The target is the large ribosomal subunit protein bL9 from Actinomycetota.

Target sequence: MQVILKQDVEKIGSRGEIVDVSRGYVRNFLVPRGLAEVATAAKMEEARREIQEAEERDRRMAERAGEVAATLNKSVITIEARTGEDERIFGSITPANIAQAIERARGIRLDRRRVKLDEPIRTLGTHQVPVQVHGEIEASVKVIVVPKL

Starting minibinder: GESGLSREEKREYVKELREQIQKYVRKMLAMGLTKALIRFLKALVKSLMPEAEEDEAKNEQFKQLEQELDNMGADEPPEKLEQTFEKQMDILAQ

Computed backbone of the complex, before any changes:
């Protein structure tokens, strides 16, 4: 009998995994404790559809990755920041801030984890920011941090 | 390496950089924010300066601008501050 695990179950599998176990184990242990649910044809079809949708998104990004990288390599993205003493800013600029700024300026949606900063940016001026677009395709975007007025 | 922007693409890139920053320089001058502008221009020099091993001529020119900015105070003429910004962009475009 196939079931979808709702939690990690030792010696059986991880949360979200479909596993084949005895009917007795399902009815007497897994389901009563909320550890699994029966993998009905409808639930298996939904899981399959989610996998297919994720694969389709990955394929489309791969097809676009070269174009996106070319655009980012030419891009200059401006971010306003409140200033502190000297060249420093109040707070910092994070990968999430940069991803959001890229989307605003170029309409390119990137997961913040694709923005490869070693440390948050804490100073005014220009910064070259590596971006992993998809797979092994990388780009570098120039970010200008300017005073917020 | 050898893969990078063409000369025309680099000129467009420097032009875009100049245009985006010039707006803020002009705005800060109009608001009388002389100390803040000097601070920003110093940060800009530091961020644009290449390593001496990469480009000794540009490195030296940027170092001269940094020294000039270090010697400026709140009473500097607006024209001198704008000239310093334009010098940075001219060096970058070389």

All structures and binding effects described here are computed rather than measured.

We begin with arginine 39 to isoleucine, in the binder's second helix. Seemingly, this variant has higher predicted affinity than the starting design. Arg39 lies against target Asp86, while Ile39 reaches both Glu85 and Asp86, and binder Glu51 gains a salt bridge to target Lys142. Although the target loop is acidic, a compact, uncharged side chain appears to suit it. This variant becomes the template, the best design so far, on which further replacements are made.

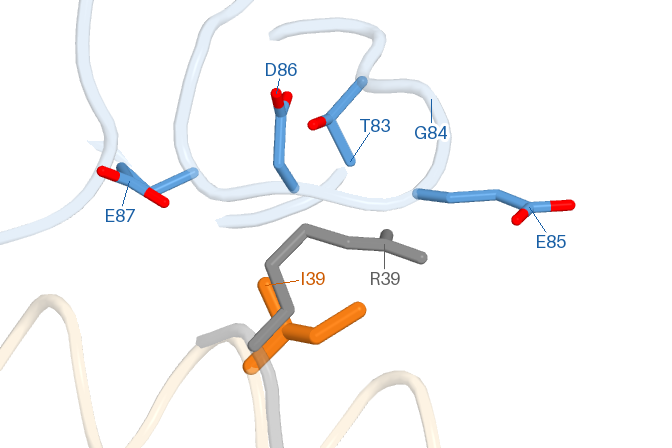
Arginine 39 to isoleucine beside target Glu85, Asp86 and Glu87, with the old side chain gray, the new one orange and target residues blue. Throughout, dashed lines are the polar contacts of just the one model drawn; the discussion ignores those that don't recur across predictions.

The next variant combines glycine 1 to phenylalanine, leucine 17 to asparagine and glutamate 51 to aspartate. Together they sharply lower predicted affinity, leaving no reliable bound structure. In the template, Gly1 only grazes the target, Leu17 in the first helix rests on target Ile144, and Glu51 pairs with target Lys142. Losing the hydrophobic contact could matter, but the three effects cannot be separated.

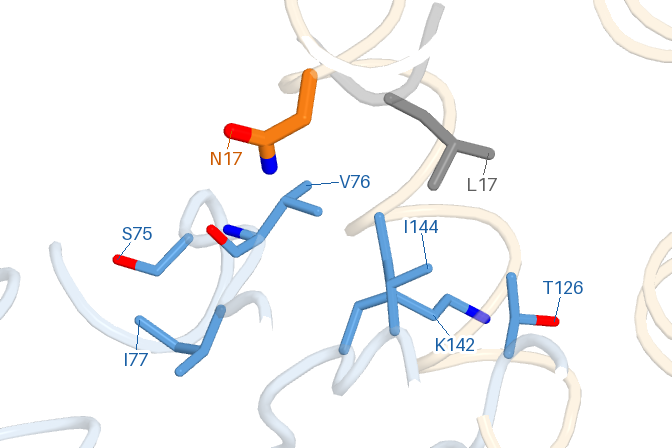
Leucine 17 to asparagine, laid onto the template's pose, near target Val76, Thr126 and Ile144.

Serine 47 to histidine, in the second helix, is predicted to make binding much worse. Ser47 sits against target Gly125 and Thr126, hydrogen bonding with both the backbone and the side chain of the latter. With histidine, the binder cannot be placed with confidence. A ring probably does not fit where the chains approach so closely.

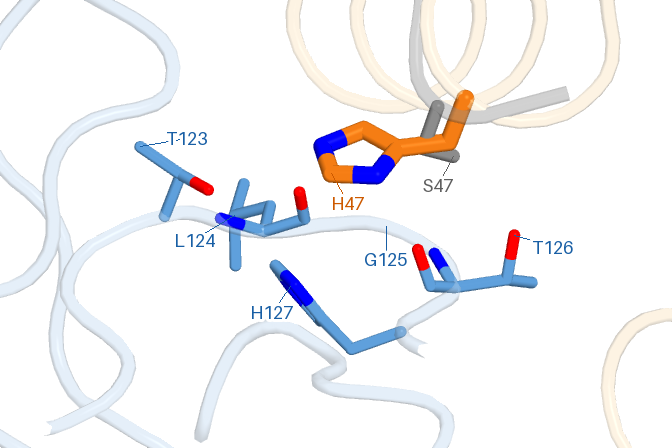
Serine 47 to histidine near target Gly125, Thr126 and His127.

One helical turn earlier, alanine 43 to leucine gives an expected affinity far below the template's. Ala43 touches target Leu124, and the variant has no dependable binding position. Leucine might seem a natural partner for another leucine, but there may be room for little more than a methyl group.

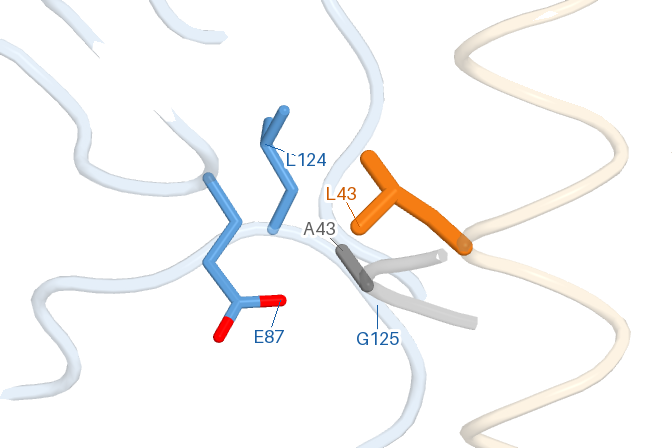
Alanine 43 to leucine near target Glu87, Leu124 and Gly125.

What does alanine 43 to valine do? It greatly lowers modelled affinity. Val43 keeps the contact with target Leu124 and adds Glu87, while binder Lys46 loses its salt bridge to that glutamate. Even modest extra bulk seems to crowd this site.

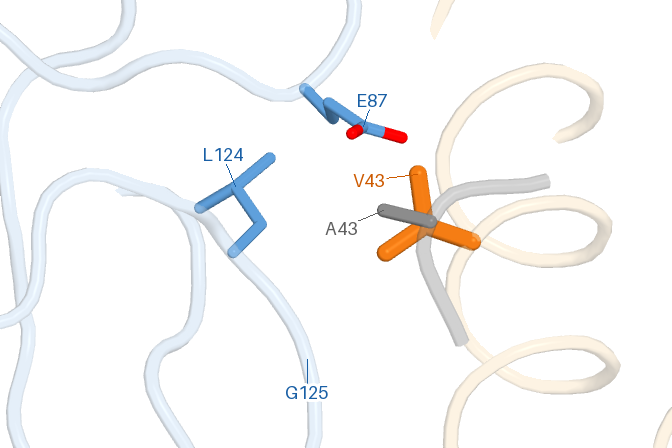
Alanine 43 to valine near target Glu87, Leu124 and Gly125.

Leucine 17 to glutamate makes the binder a weaker predicted partner. The side chain leaves target Ile144 and forms a salt bridge with Lys142. Binder Tyr13 gains contact with target Lys74, but binder Glu16 and Glu51 lose their bridges to target Arg106 and Lys142, respectively. The new charge pair apparently does not repay the lost hydrophobic packing and displaced bridges.

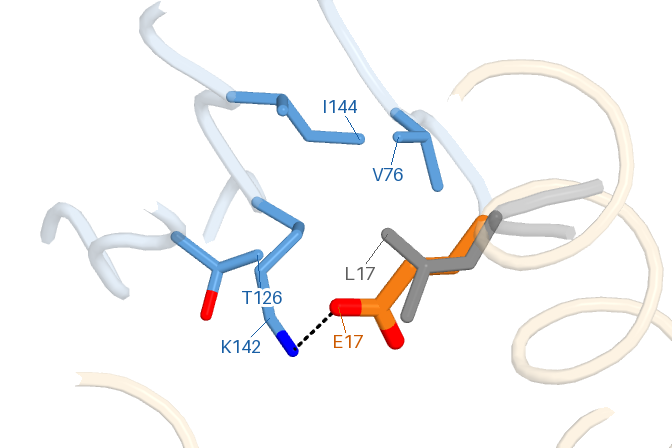
Leucine 17 to glutamate among target Val76, Lys142 and Ile144.

Now take tyrosine 24 to alanine, isoleucine 39 to arginine and aspartate 55 to asparagine. Computed affinity is much lower than the template's. Ala24, in the first helix, still touches target Val146, and loop residue 55 makes no lasting contact in either form. Arg39 gains a salt bridge to target Glu85 and a hydrogen bond to the Gly84 backbone, while binder Glu51 loses its bridge. Undoing the earlier gain at 39 and removing the ring at 24 may both contribute.

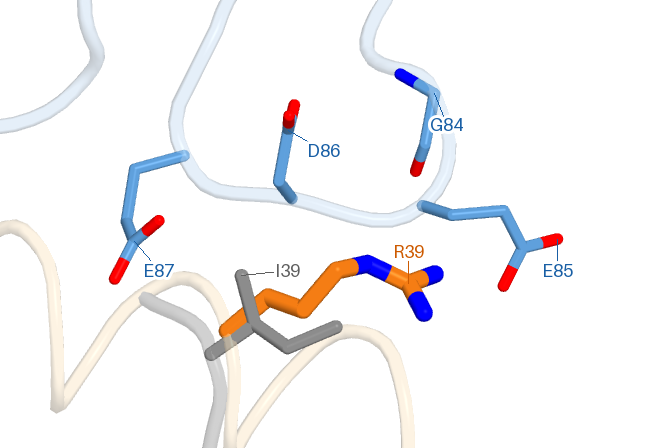
Isoleucine 39 to arginine beside target Gly84, Glu85 and Asp86.

Combining tyrosine 24 to glutamate, leucine 44 to valine and serine 47 to asparagine cuts predicted affinity steeply. No trustworthy complex emerges. Leu44 only brushes target Thr126, so likelier causes are the charge introduced beside target Val146 and the disturbance of Ser47's hydrogen bonds, though neither is isolated.

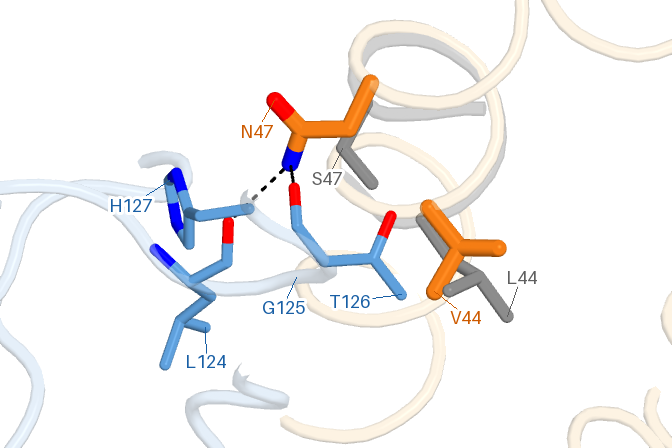
Serine 47 to asparagine and leucine 44 to valine near target Leu124, Gly125 and Thr126.

With isoleucine 39 to threonine, the binder is expected to bind about as well as before. Thr39 keeps the contact with target Asp86 but not Glu85, so that extra contact seems dispensable. Both side chains are compact, uncharged and branched at the beta carbon, which may matter more than hydrophobicity. The template keeps isoleucine.

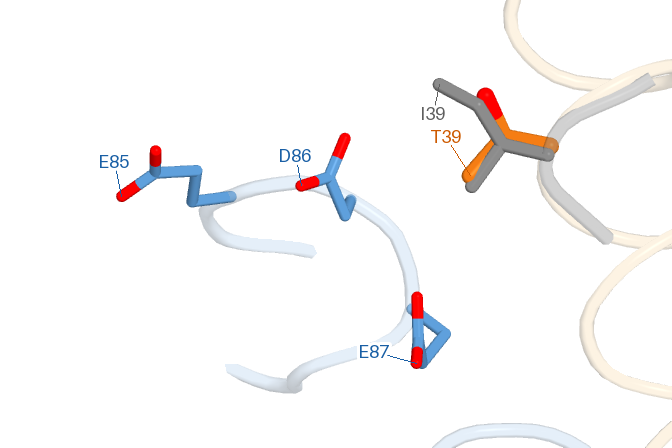
Isoleucine 39 to threonine beside target Glu85, Asp86 and Glu87.

The serine 47 to leucine variant has far lower predicted affinity than the template. As with histidine, the binding position becomes uncertain. Leucine is larger than serine and has no hydroxyl to offer target Thr126, so both crowding and lost hydrogen bonding are plausible causes.

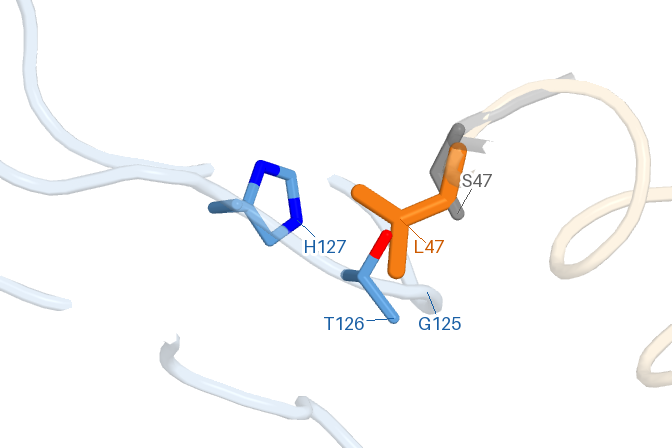
Serine 47 to leucine, laid onto the template's pose, near target Gly125 and Thr126.

Here is what tyrosine 13 to tryptophan does in the first helix: it raises predicted affinity. Tyr13 touches target Val76 and Lys142, hydrogen bonding to the lysine. Trp13 gives up that bond and the valine, lying instead against Lys74 and Lys142. Its broad ring may suit the lysines' long hydrocarbon stems and positive charges. Binder Glu9 also gains contact with target Lys74, and binder Leu17 with target Thr126. This variant becomes the template.

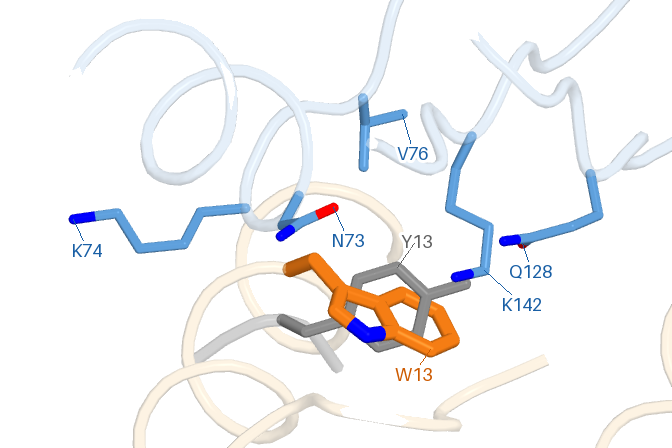
Tyrosine 13 to tryptophan among target Lys74, Val76 and Lys142.

Tyrosine 24 to histidine, methionine 28 to leucine and serine 47 to aspartate together make modelled binding much worse. His24 trades a hydrogen bond with target Glu80 for one with the Pro147 backbone. Leu28, like methionine, touches target Pro147 and Leu149. Asp47 keeps a bond to the target Thr126 backbone but loses serine's other hydrogen bonding and the Gly125 contact. Binder Glu9 and Glu12 also part from target Lys74. Earlier variants make position 47 a suspect, without proving it responsible.

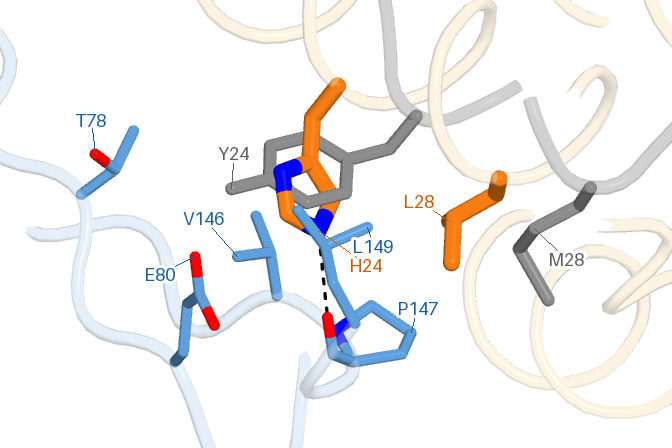
Tyrosine 24 to histidine and methionine 28 to leucine near target Glu80, Val146, Pro147 and Leu149.

For isoleucine 21 to phenylalanine, in the first helix, predicted affinity falls far below the template's. Ile21 touches target Ile144, and the ring extends this to Thr78 and Val146. However, binder Glu12 and Trp13 lose target Lys74, and binder Leu17 loses target Val76. The added bulk may lever the helix away from its other partners.

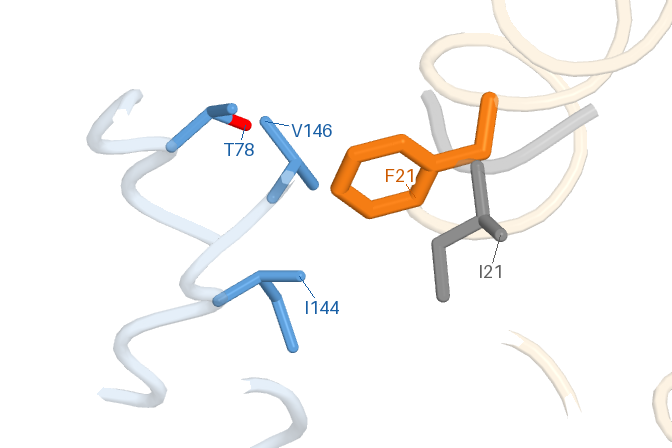
Isoleucine 21 to phenylalanine against target Thr78, Ile144 and Val146.

On its own, tyrosine 24 to histidine leaves computed affinity essentially unchanged. His24 loses target Glu80 but keeps Val146, reaches Leu149 and hydrogen bonds to the Pro147 backbone. Either polar ring seems to serve, which points to position 28 or 47 in the earlier triple replacement. Tyrosine stays in the template.

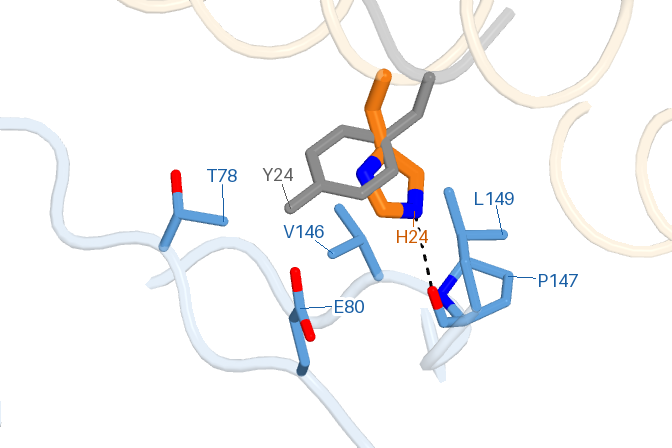
Tyrosine 24 to histidine near target Glu80, Val146, Pro147 and Leu149.

A variant with glutamine 20 to glutamate, tyrosine 24 to valine and alanine 43 to tryptophan is predicted to bind much worse. Glu20, in the first helix, keeps a hydrogen bond to target Thr78 but loses Val76. Val24 retains target Val146 but loses Glu80, and Trp43 moves from target Leu124 to Glu87. Binder Ile39 and Leu48 also lose contacts. Crowding at 43 would fit the earlier results, but any of the three replacements may contribute.

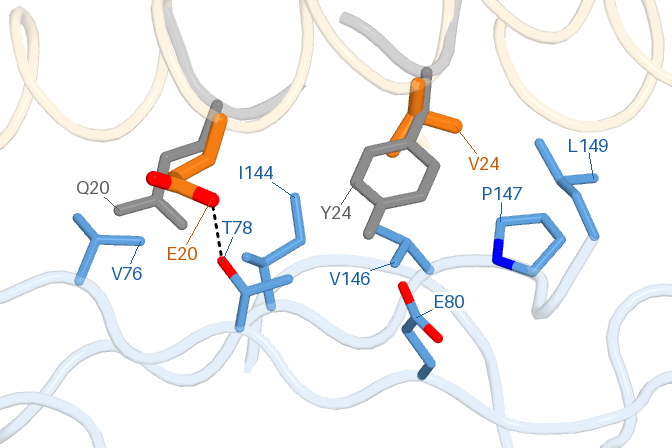
Tyrosine 24 to valine and glutamine 20 to glutamate near target Val76, Thr78, Glu80 and Val146.

The glutamate 51 to glutamine variant has roughly the template's expected affinity. In this template Glu51 only skims target Gln128 and Lys142, and Gln51 makes no persistent contact. Binder Glu12 loses its salt bridge to target Lys74 at no evident cost. Neither charge interaction seems essential, and the template is retained.

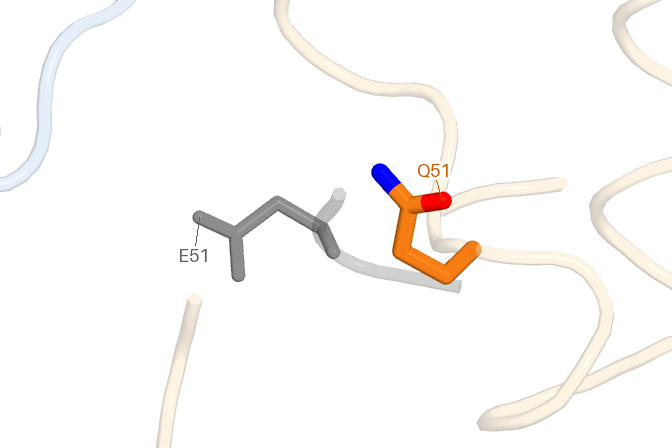
Glutamate 51 to glutamine, with the old binder laid onto the new pose and no target residue close enough to draw.

Isoleucine 21 to alanine, alanine 36 to glutamine and glutamate 66 to aspartate together raise predicted affinity. Ala21 all but withdraws from target Ile144, while Gln36, in the second helix, makes a new contact with target Pro147. Residue 66, in the third helix, has no stable target contact before or after. Binder Ile39 gains target Glu87, although binder Gln20 loses target Val76 and the Glu12 salt bridge disappears. Less bulk at 21 and greater reach at 36 may help the helices settle, but no single replacement can be credited.

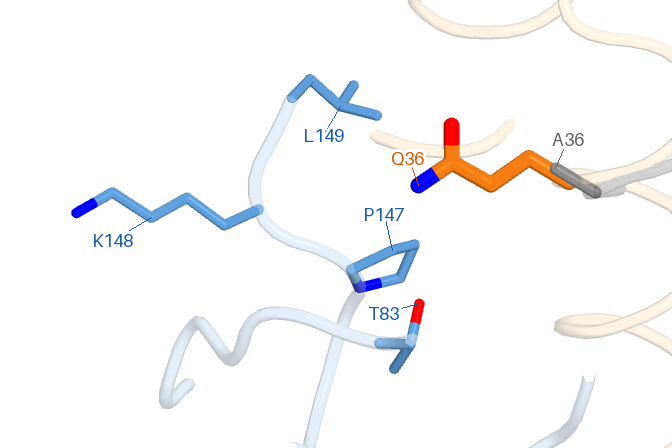
Alanine 36 to glutamine near target Pro147, Lys148 and Leu149.

This variant is the best overall, with a confidently modelled interface and predicted binding far better than at the start. It carries Trp13, Ala21, Gln36, Ile39 and Asp66.

Final sequence: GESGLSREEKREWVKELREQAQKYVRKMLAMGLTKQLIIFLKALVKSLMPEAEEDEAKNEQFKQLDQELDNMGADEPPEKLEQTFEKQMDILAQ

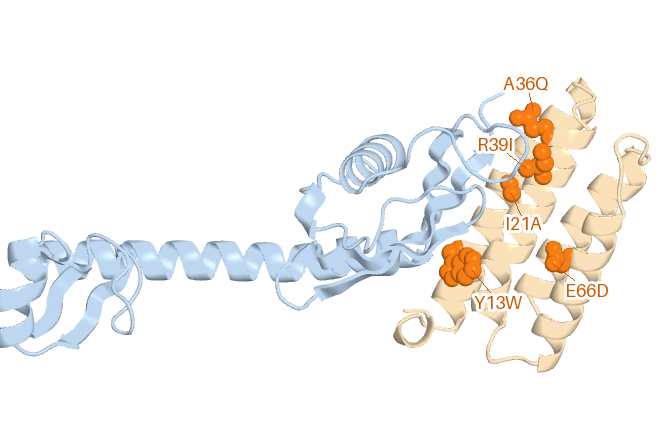
The whole final complex, with the target pale blue, the binder pale orange and side chains that differ from the start as orange spheres.

For this target, the predictions favor two helices lying across its strands and adjoining loops. On the binder's first helix, they favor tryptophan at 13 against target Lys74 and Lys142, hydrophobic leucine at 17 against Val76 and Ile144, and tyrosine or histidine at 24 over Val146. On the second, they favor alanine at 43 against target Leu124, serine at 47 to hydrogen bond with Thr126, and compact, uncharged isoleucine or threonine at 39 beside the acidic loop.

Binder Met28, Met31 and Phe40 cover the hydrophobic stretch from target Val146 to Leu149, though none is tested alone. Alanine at 21 and glutamine at 36 are supported only in combination, and the charge at 51 appears optional.

The predictions argue against added bulk at 21, 43 or 47, glutamate at 17 and arginine at 39. Here a close fit appears to matter more than an extra contact or salt bridge.